# Reading a nanobody interface with YqfC

The target is sporulation protein YqfC from Eubacterium, possibly a single domain of it: MKVNIDSVLRNLDLPSDVVEYFPKISIISNLRLLIENHKGIKLYTEKEIIVKCKKFNIEISGSELFIREITDEYIYIFGIVENIKYSMWE

The starting binder is a 119-residue nanobody: QVKLEESGGGLVQAGRSLRLSCAASEHLSSLYLMGWFRQAPGKERESVAVIIIDSGSTSYADSVKGRFTISRDNAKKTLYLQMNSLKPEDTAVYYCAATRSERGSGMSWGQGTQVTVSS

The predicted pose of the binder on its target:
């Protein structure tokens, strides 16, 4: 009988409540971003959109950026994406 | 650039309600996204409530869900924020913002209106 130490440590590091609210980014090419489980918008310009998340911000840089759709669950961003950067709170 | 002018801010006791108004210089149907943002002292600006004008889709900050409602009156070219059950944490300058099109346009911002919630 063997215990998978990596599996146990992974479960201890990511409790189910964190996984359930974890922000998720889905990307199609450099043209479409879907961000799930967001905490709102911090900055919105055609060259930069900053999306607030629980533990970090997602900074999207590019051109002709706009929010195609926004609900409480997701933000769908269109445009030409050049950089995606995670930045810490503050 | 669309001109936006906020009104309705002020000092209000916690638990009470306040309604903010944002008058636009043009019909709202020519705008794409509108919303309310706020900035408390020493904090960065954050979205409170946003609406996509064409679809009517809305998004609220977690801290205001169930208490705040974004709405509009097209005849008056006005966006509203109904703020119920106000808390001291809601104290901030509230800004109205809008874009003209879904592609490549920047945000136009109002001058802001102060909301202060006393306990």

The site includes target strands around Tyr44 and from Phe66 to Thr71, with neighbouring loop residues such as Glu46 and Asp72. All structures and binding outcomes here are computational predictions, not measurements. Numbering runs sequentially along each chain, without an antibody scheme.

Each candidate carries replacements in the binder and is compared with the template, the best design so far.

## 1. Positions 57 and 106

With p.Ser57Val in CDR2 and p.Gly106Ile in CDR3, the candidate ranks worse. Ser57 hydrogen-bonds to target Glu69, which valine's side chain cannot do, while Gly106 only grazes target Glu46. The candidate has no reliable pose, so a lost bond is only a possible explanation.

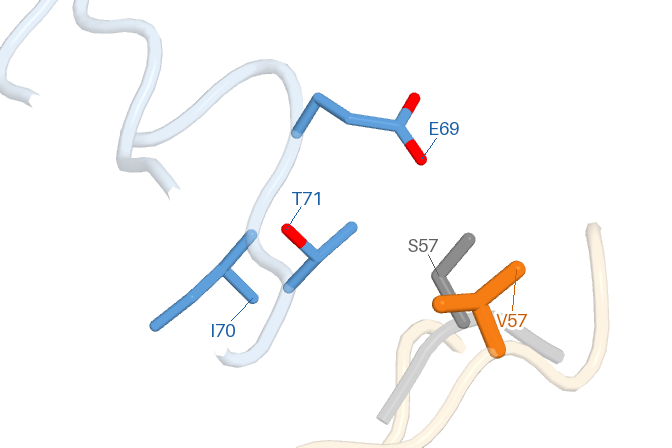
p.Ser57Val is overlaid on the template's pose near target Glu69, Ile70 and Thr71, with the old side chain gray, the new orange and the target blue. Only one of the repeated predictions is pictured each time, with dashes for its possible hydrogen bonds; some don't hold up in repeat predictions, and the text doesn't count them.

## 2. Positions 57 and 59

The CDR2 pair p.Ser57Tyr and p.Ser59Met gives a poorer predicted binder. Ser59 lies against target Ile70 and Thr71, hydrogen-bonding to the Thr71 backbone and to Asp72. Methionine lacks its hydroxyl, and tyrosine may be too long to keep Ser57's bond to target Glu69. The new placement is uncertain.

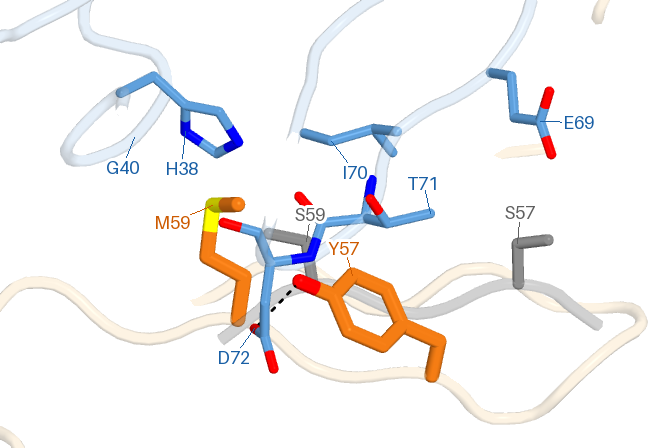
p.Ser57Tyr and p.Ser59Met are shown with target Glu69 through Asp72.

## 3. Positions 103 and 107

Combining p.Arg103Phe and p.Met107Leu in CDR3 is expected to hurt. Arg103 rests on target Phe66 and Met107 on target Tyr44. Both newcomers could suit aromatic neighbours, yet no dependable pose emerges; perhaps the long, flexible originals fit more easily.

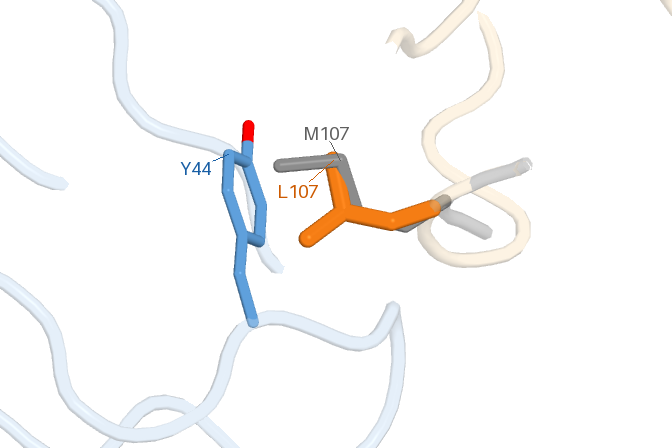
p.Met107Leu is overlaid on the template's pose beside target Tyr44.

## 4. Positions 99 and 104

The candidate with p.Thr99Leu and p.Gly104Asn scores below the template. In CDR3, Thr99 has no consistent target contact and Gly104 just brushes target Glu46. With the new pose unresolved, contacts do not explain the decline.

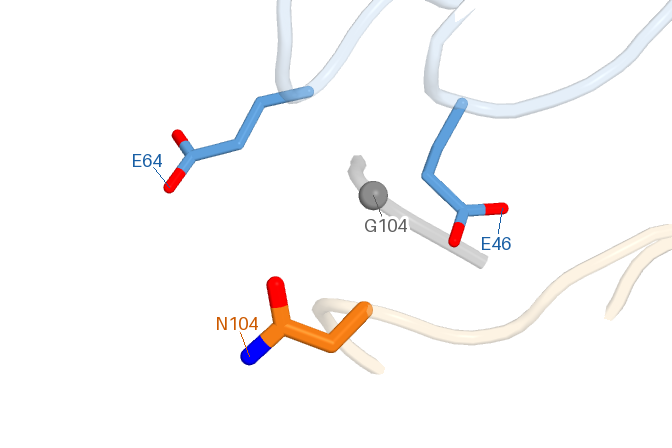
p.Gly104Asn is overlaid on the template's pose near target Glu46 and Glu64.

## 5. Positions 55 and 107

For p.Ser55Trp in CDR2 with p.Met107Val in CDR3, the predicted effect is negative. Ser55 hardly meets target Glu69, so it has little contact to lose. Valine may fall short of target Tyr44, which Met107 reaches, but the pose is too uncertain to tell.

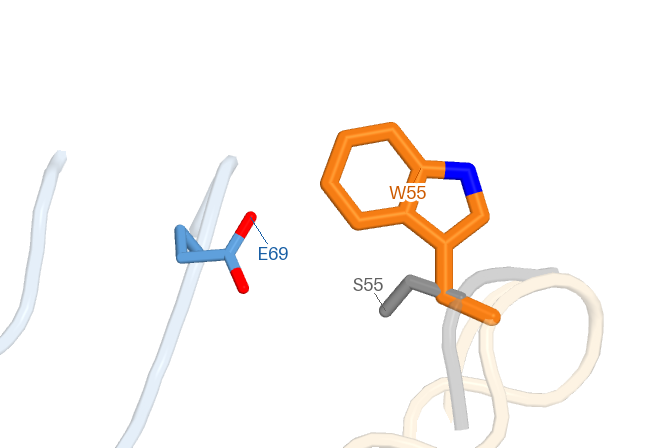
p.Ser55Trp is overlaid on the template's pose beside target Glu69.

## 6. Positions 59 and 103

Introducing p.Ser59Thr and p.Arg103His yields a candidate that ranks worse. Threonine keeps the hydroxyl, but its methyl might crowd target Ile70 and Thr71. Histidine lacks arginine's reach for target Phe66. No trustworthy pose is available to check either idea, and the starting design remains the template.

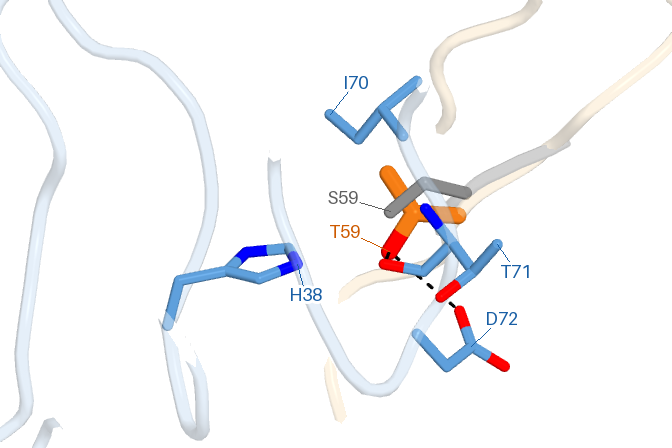
p.Ser59Thr is shown with target Ile70, Thr71 and Asp72.

## 7. Positions 33 and 58

Together, p.Leu33Phe in CDR1 and p.Thr58His in CDR2 make a far better predicted binder. Leu33 contacts target Tyr44, whereas the larger Phe33 ring also reaches target Ile67, plausibly covering more hydrophobic surface. Thr58 only skims target Ile70 through Asp72; His58 forms a backbone-to-backbone hydrogen bond with Ile70. Since that bond uses no side-chain atoms, any role for the histidine ring is probably indirect.

Elsewhere, binder Tyr32 gains contact with target Phe66, binder Ile52 with target Ile67, and binder Ser57 bonds to the target Ile70 backbone. Tyr32 loses its bond to the target Arg68 backbone, and binder Phe37 and Glu44 stop packing against target Ile41 and Lys42, respectively. The pair shares the credit and enters the template.

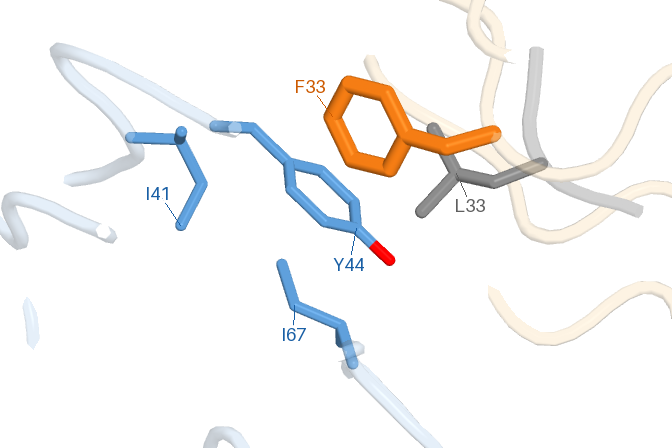
p.Leu33Phe is shown with target Ile41, Tyr44 and Ile67.

## 8. Positions 102 and 104

With p.Glu102Val and p.Gly104Pro in CDR3, the candidate scores above the template. Neither residue at 102 holds a steady target contact here, and proline, like glycine, only brushes target Glu46. Contacts therefore leave the gain unexplained. Proline may stiffen the loop, or removing a negative charge may suit this acidic region. Both replacements carry forward.

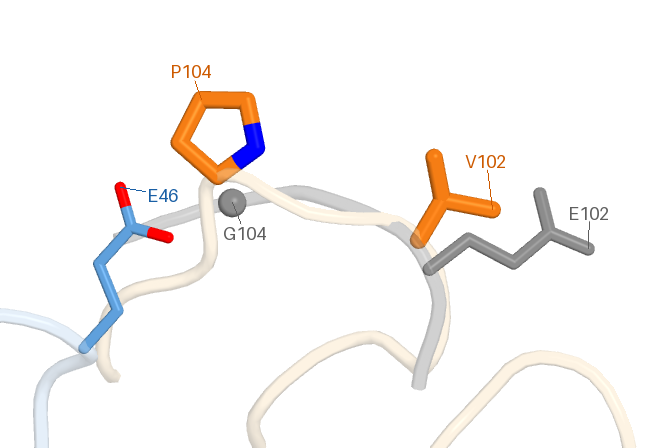
p.Glu102Val and p.Gly104Pro are shown with target Glu46.

## 9. Positions 104 and 105

The pair p.Pro104Arg and p.Ser105Asn ranks far worse. Both original residues lie at the fringe of target Glu46, with Ser105 also near target Thr45. Arginine could pair with an acid, but no credible pose results. Losing proline's backbone restraint may contribute.

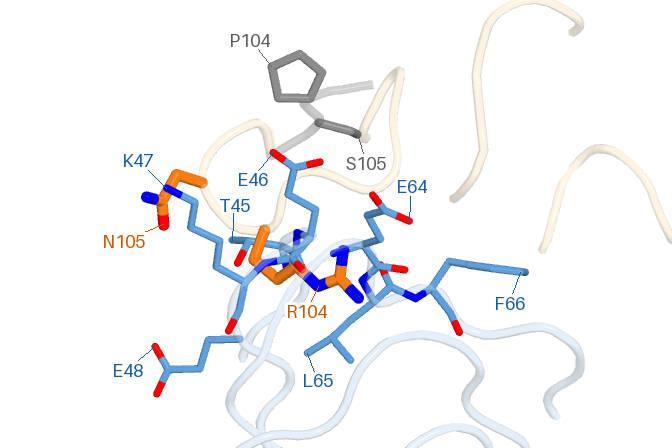
p.Pro104Arg and p.Ser105Asn are overlaid on the template's pose near target Thr45, Glu46 and Glu64.

## 10. Positions 33 and 103

Applying p.Phe33Leu and p.Arg103Lys is expected to hurt greatly. Phe33 spans target Tyr44 and Ile67, while Arg103 now both rests on target Phe66 and bonds to the target Glu64 backbone. Leucine offers less surface, and lysine lacks arginine's flat, hydrogen-bonding tip. Either could matter, though the pose is undetermined.

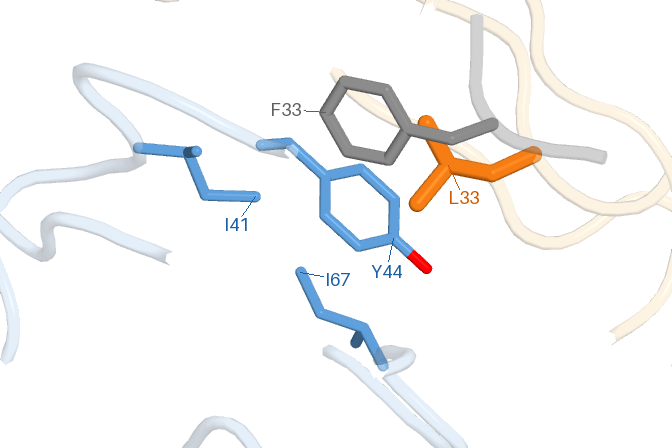
p.Phe33Leu is shown with target Ile41, Tyr44 and Ile67.

## 11. Positions 59 and 106

For p.Ser59Asp with p.Gly106Tyr, the predicted effect is strongly negative, and the placement unreliable. Aspartate replaces a hydrogen-bond donor with a negative charge beside target Asp72, inviting repulsion. Gly106 scarcely touches target Tyr44 and Thr45, but its loop may lack room for a ring.

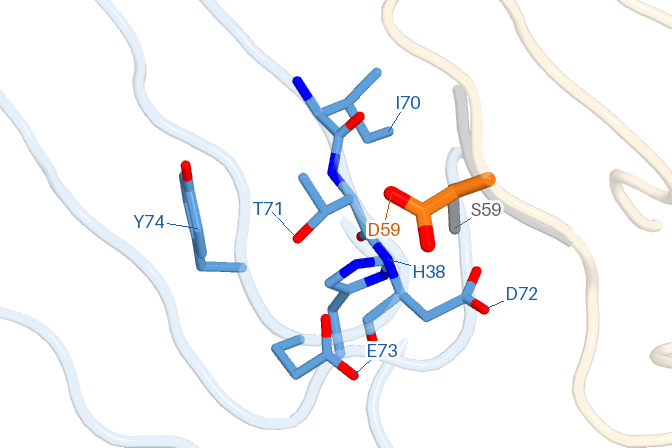
p.Ser59Asp is overlaid on the template's pose near target Ile70, Thr71 and Asp72.

## 12. Positions 33 and 58

The reversions p.Phe33Leu and p.His58Thr score far below the template. They put at risk Phe33's packing on target Tyr44 and Ile67 and His58's backbone bond to target Ile70, and no convincing pose remains. This supports the pair's value with the altered CDR3, without separating its members.

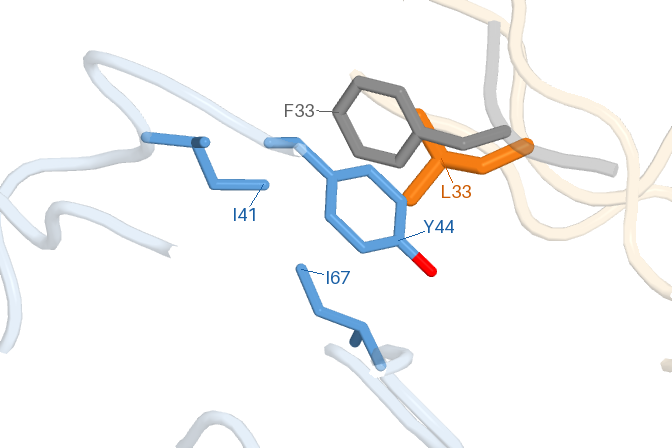
p.Phe33Leu is shown beside target Ile41, Tyr44 and Ile67.

## 13. Positions 32 and 59

Carrying p.Tyr32Arg in CDR1 and p.Ser59Glu, this candidate is a much poorer predicted binder. Tyr32 packs against target Tyr44 and Phe66 and bonds to the target Ile67 backbone. Arginine gives up that aromatic ring, while glutamate brings bulk and like charge toward target Asp72. Without a settled pose, both explanations remain inferences.

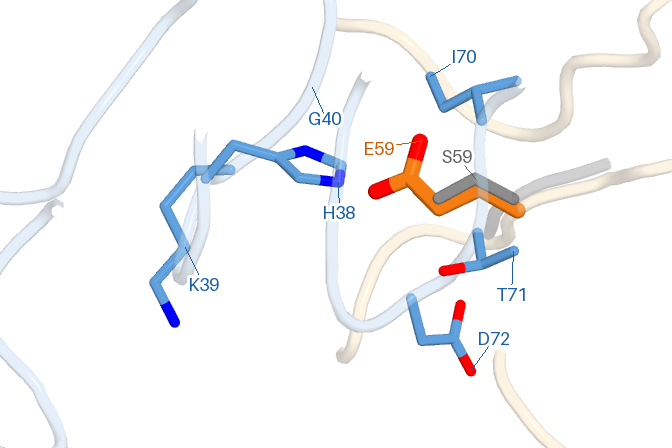
p.Ser59Glu is shown with target Ile70, Thr71 and Asp72.

## 14. Positions 99 and 105

The CDR3 replacements p.Thr99Trp and p.Ser105Arg rank far worse. Thr99 now contacts target Tyr44, and tryptophan extends this to target Glu46 and Phe66. Ser105 skims target Thr45 and Glu46; arginine merely brushes Glu46. The pose shifts, suggesting that the added bulk displaces the binder. More contacts at one position need not mean a better fit.

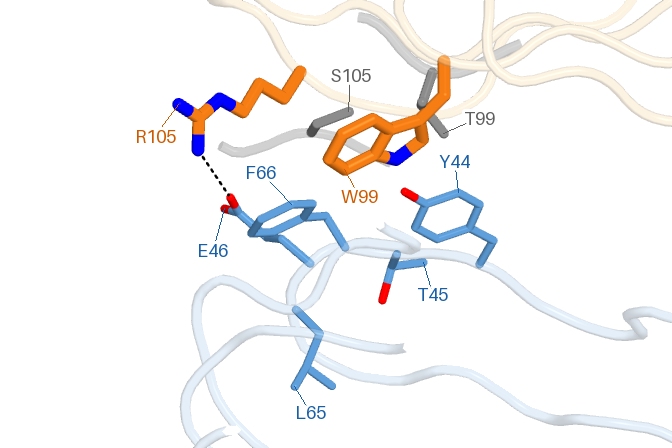
p.Thr99Trp and p.Ser105Arg are shown with target Tyr44, Glu46 and Phe66.

## 15. Positions 103 and 105

With p.Arg103Lys and p.Ser105Tyr, the candidate scores below the template. Lysine loses arginine's contact with target Phe66 and its bond to the target Glu64 backbone, only grazing target Glu46. Tyr105 packs against Glu46, which serine hardly reaches, but apparently cannot compensate. Positive charge alone seems insufficient at 103.

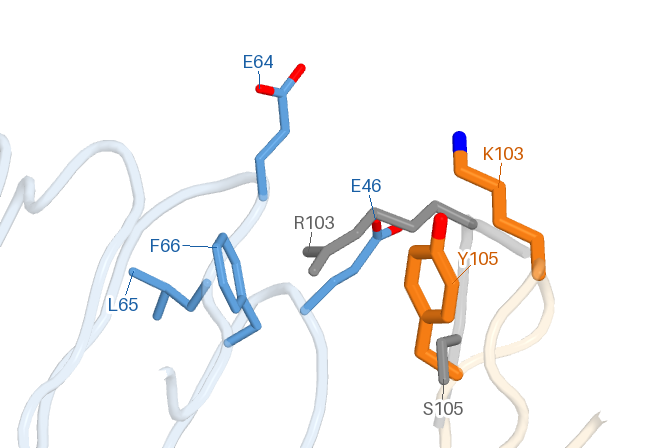
p.Arg103Lys and p.Ser105Tyr are shown with target Glu46, Glu64 and Phe66.

## 16. Positions 100 and 101

Pairing p.Arg100Glu and p.Ser101Gly in CDR3 is expected to help. Neither position contacts the target consistently, before or after, so direct interactions do not explain the gain. The charge reversal or glycine's backbone freedom might favor a useful loop shape. Both replacements are kept.

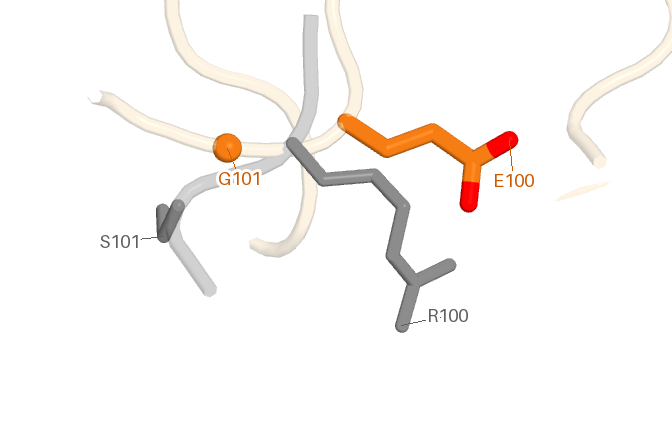
p.Arg100Glu and p.Ser101Gly are shown with no target residue near enough to draw.

## What this target asks of a binder

Candidate 16 is the best overall, a far better predicted binder than the start, with a confidently modelled interface. It combines p.Leu33Phe, p.Thr58His, p.Arg100Glu, p.Ser101Gly, p.Glu102Val and p.Gly104Pro.

Its sequence is: QVKLEESGGGLVQAGRSLRLSCAASEHLSSLYFMGWFRQAPGKERESVAVIIIDSGSHSYADSVKGRFTISRDNAKKTLYLQMNSLKPEDTAVYYCAATEGVRPSGMSWGQGTQVTVSS

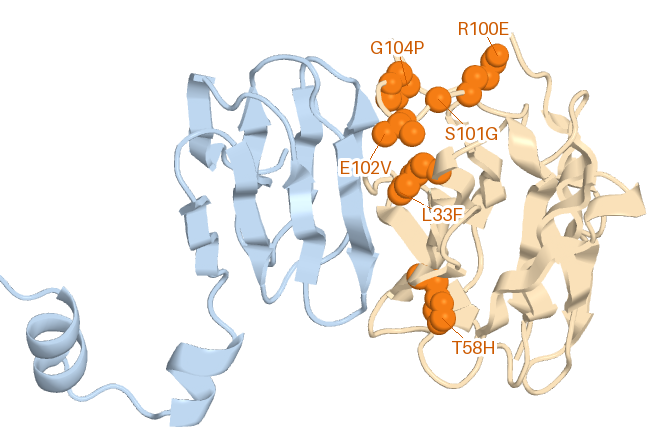
The final complex shows the target in pale blue, the binder in pale orange and side chains changed from the start as orange spheres.

Because replacements come in pairs, individual preferences remain inferred. The predictions favor aromatic residues at binder positions 32 and 33, with Phe33 covering target Ile41, Tyr44 and Ile67. Compact Thr99 and flexible Met107 also lie against target Tyr44.

Along target Ile70 through Asp72, they favor hydrophobic binder Val50 and Ile52 against Ile70, small hydroxyl-bearing serines at 57 and 59, and backbone bonding from His58. Around the edges, binder Glu44 forms salt bridges with target Lys42 and Lys52, binder Asp62 with target Lys39, and binder Lys65 with target Asp72.

In CDR3, they favor arginine at 103, reaching target Glu64 and Phe66. In the final model, binder Val102 also packs against Phe66 and bonds through its backbone to target Tyr44, while binder Pro104 rests on target Tyr44 and Thr45 and shares a backbone bond with target Glu46.

The changes to avoid, by these predictions, are acids or larger residues at binder position 59, loss of the rings at 32 and 33, substitutes for Arg103 or Met107, and added bulk at 99, 105 or 106.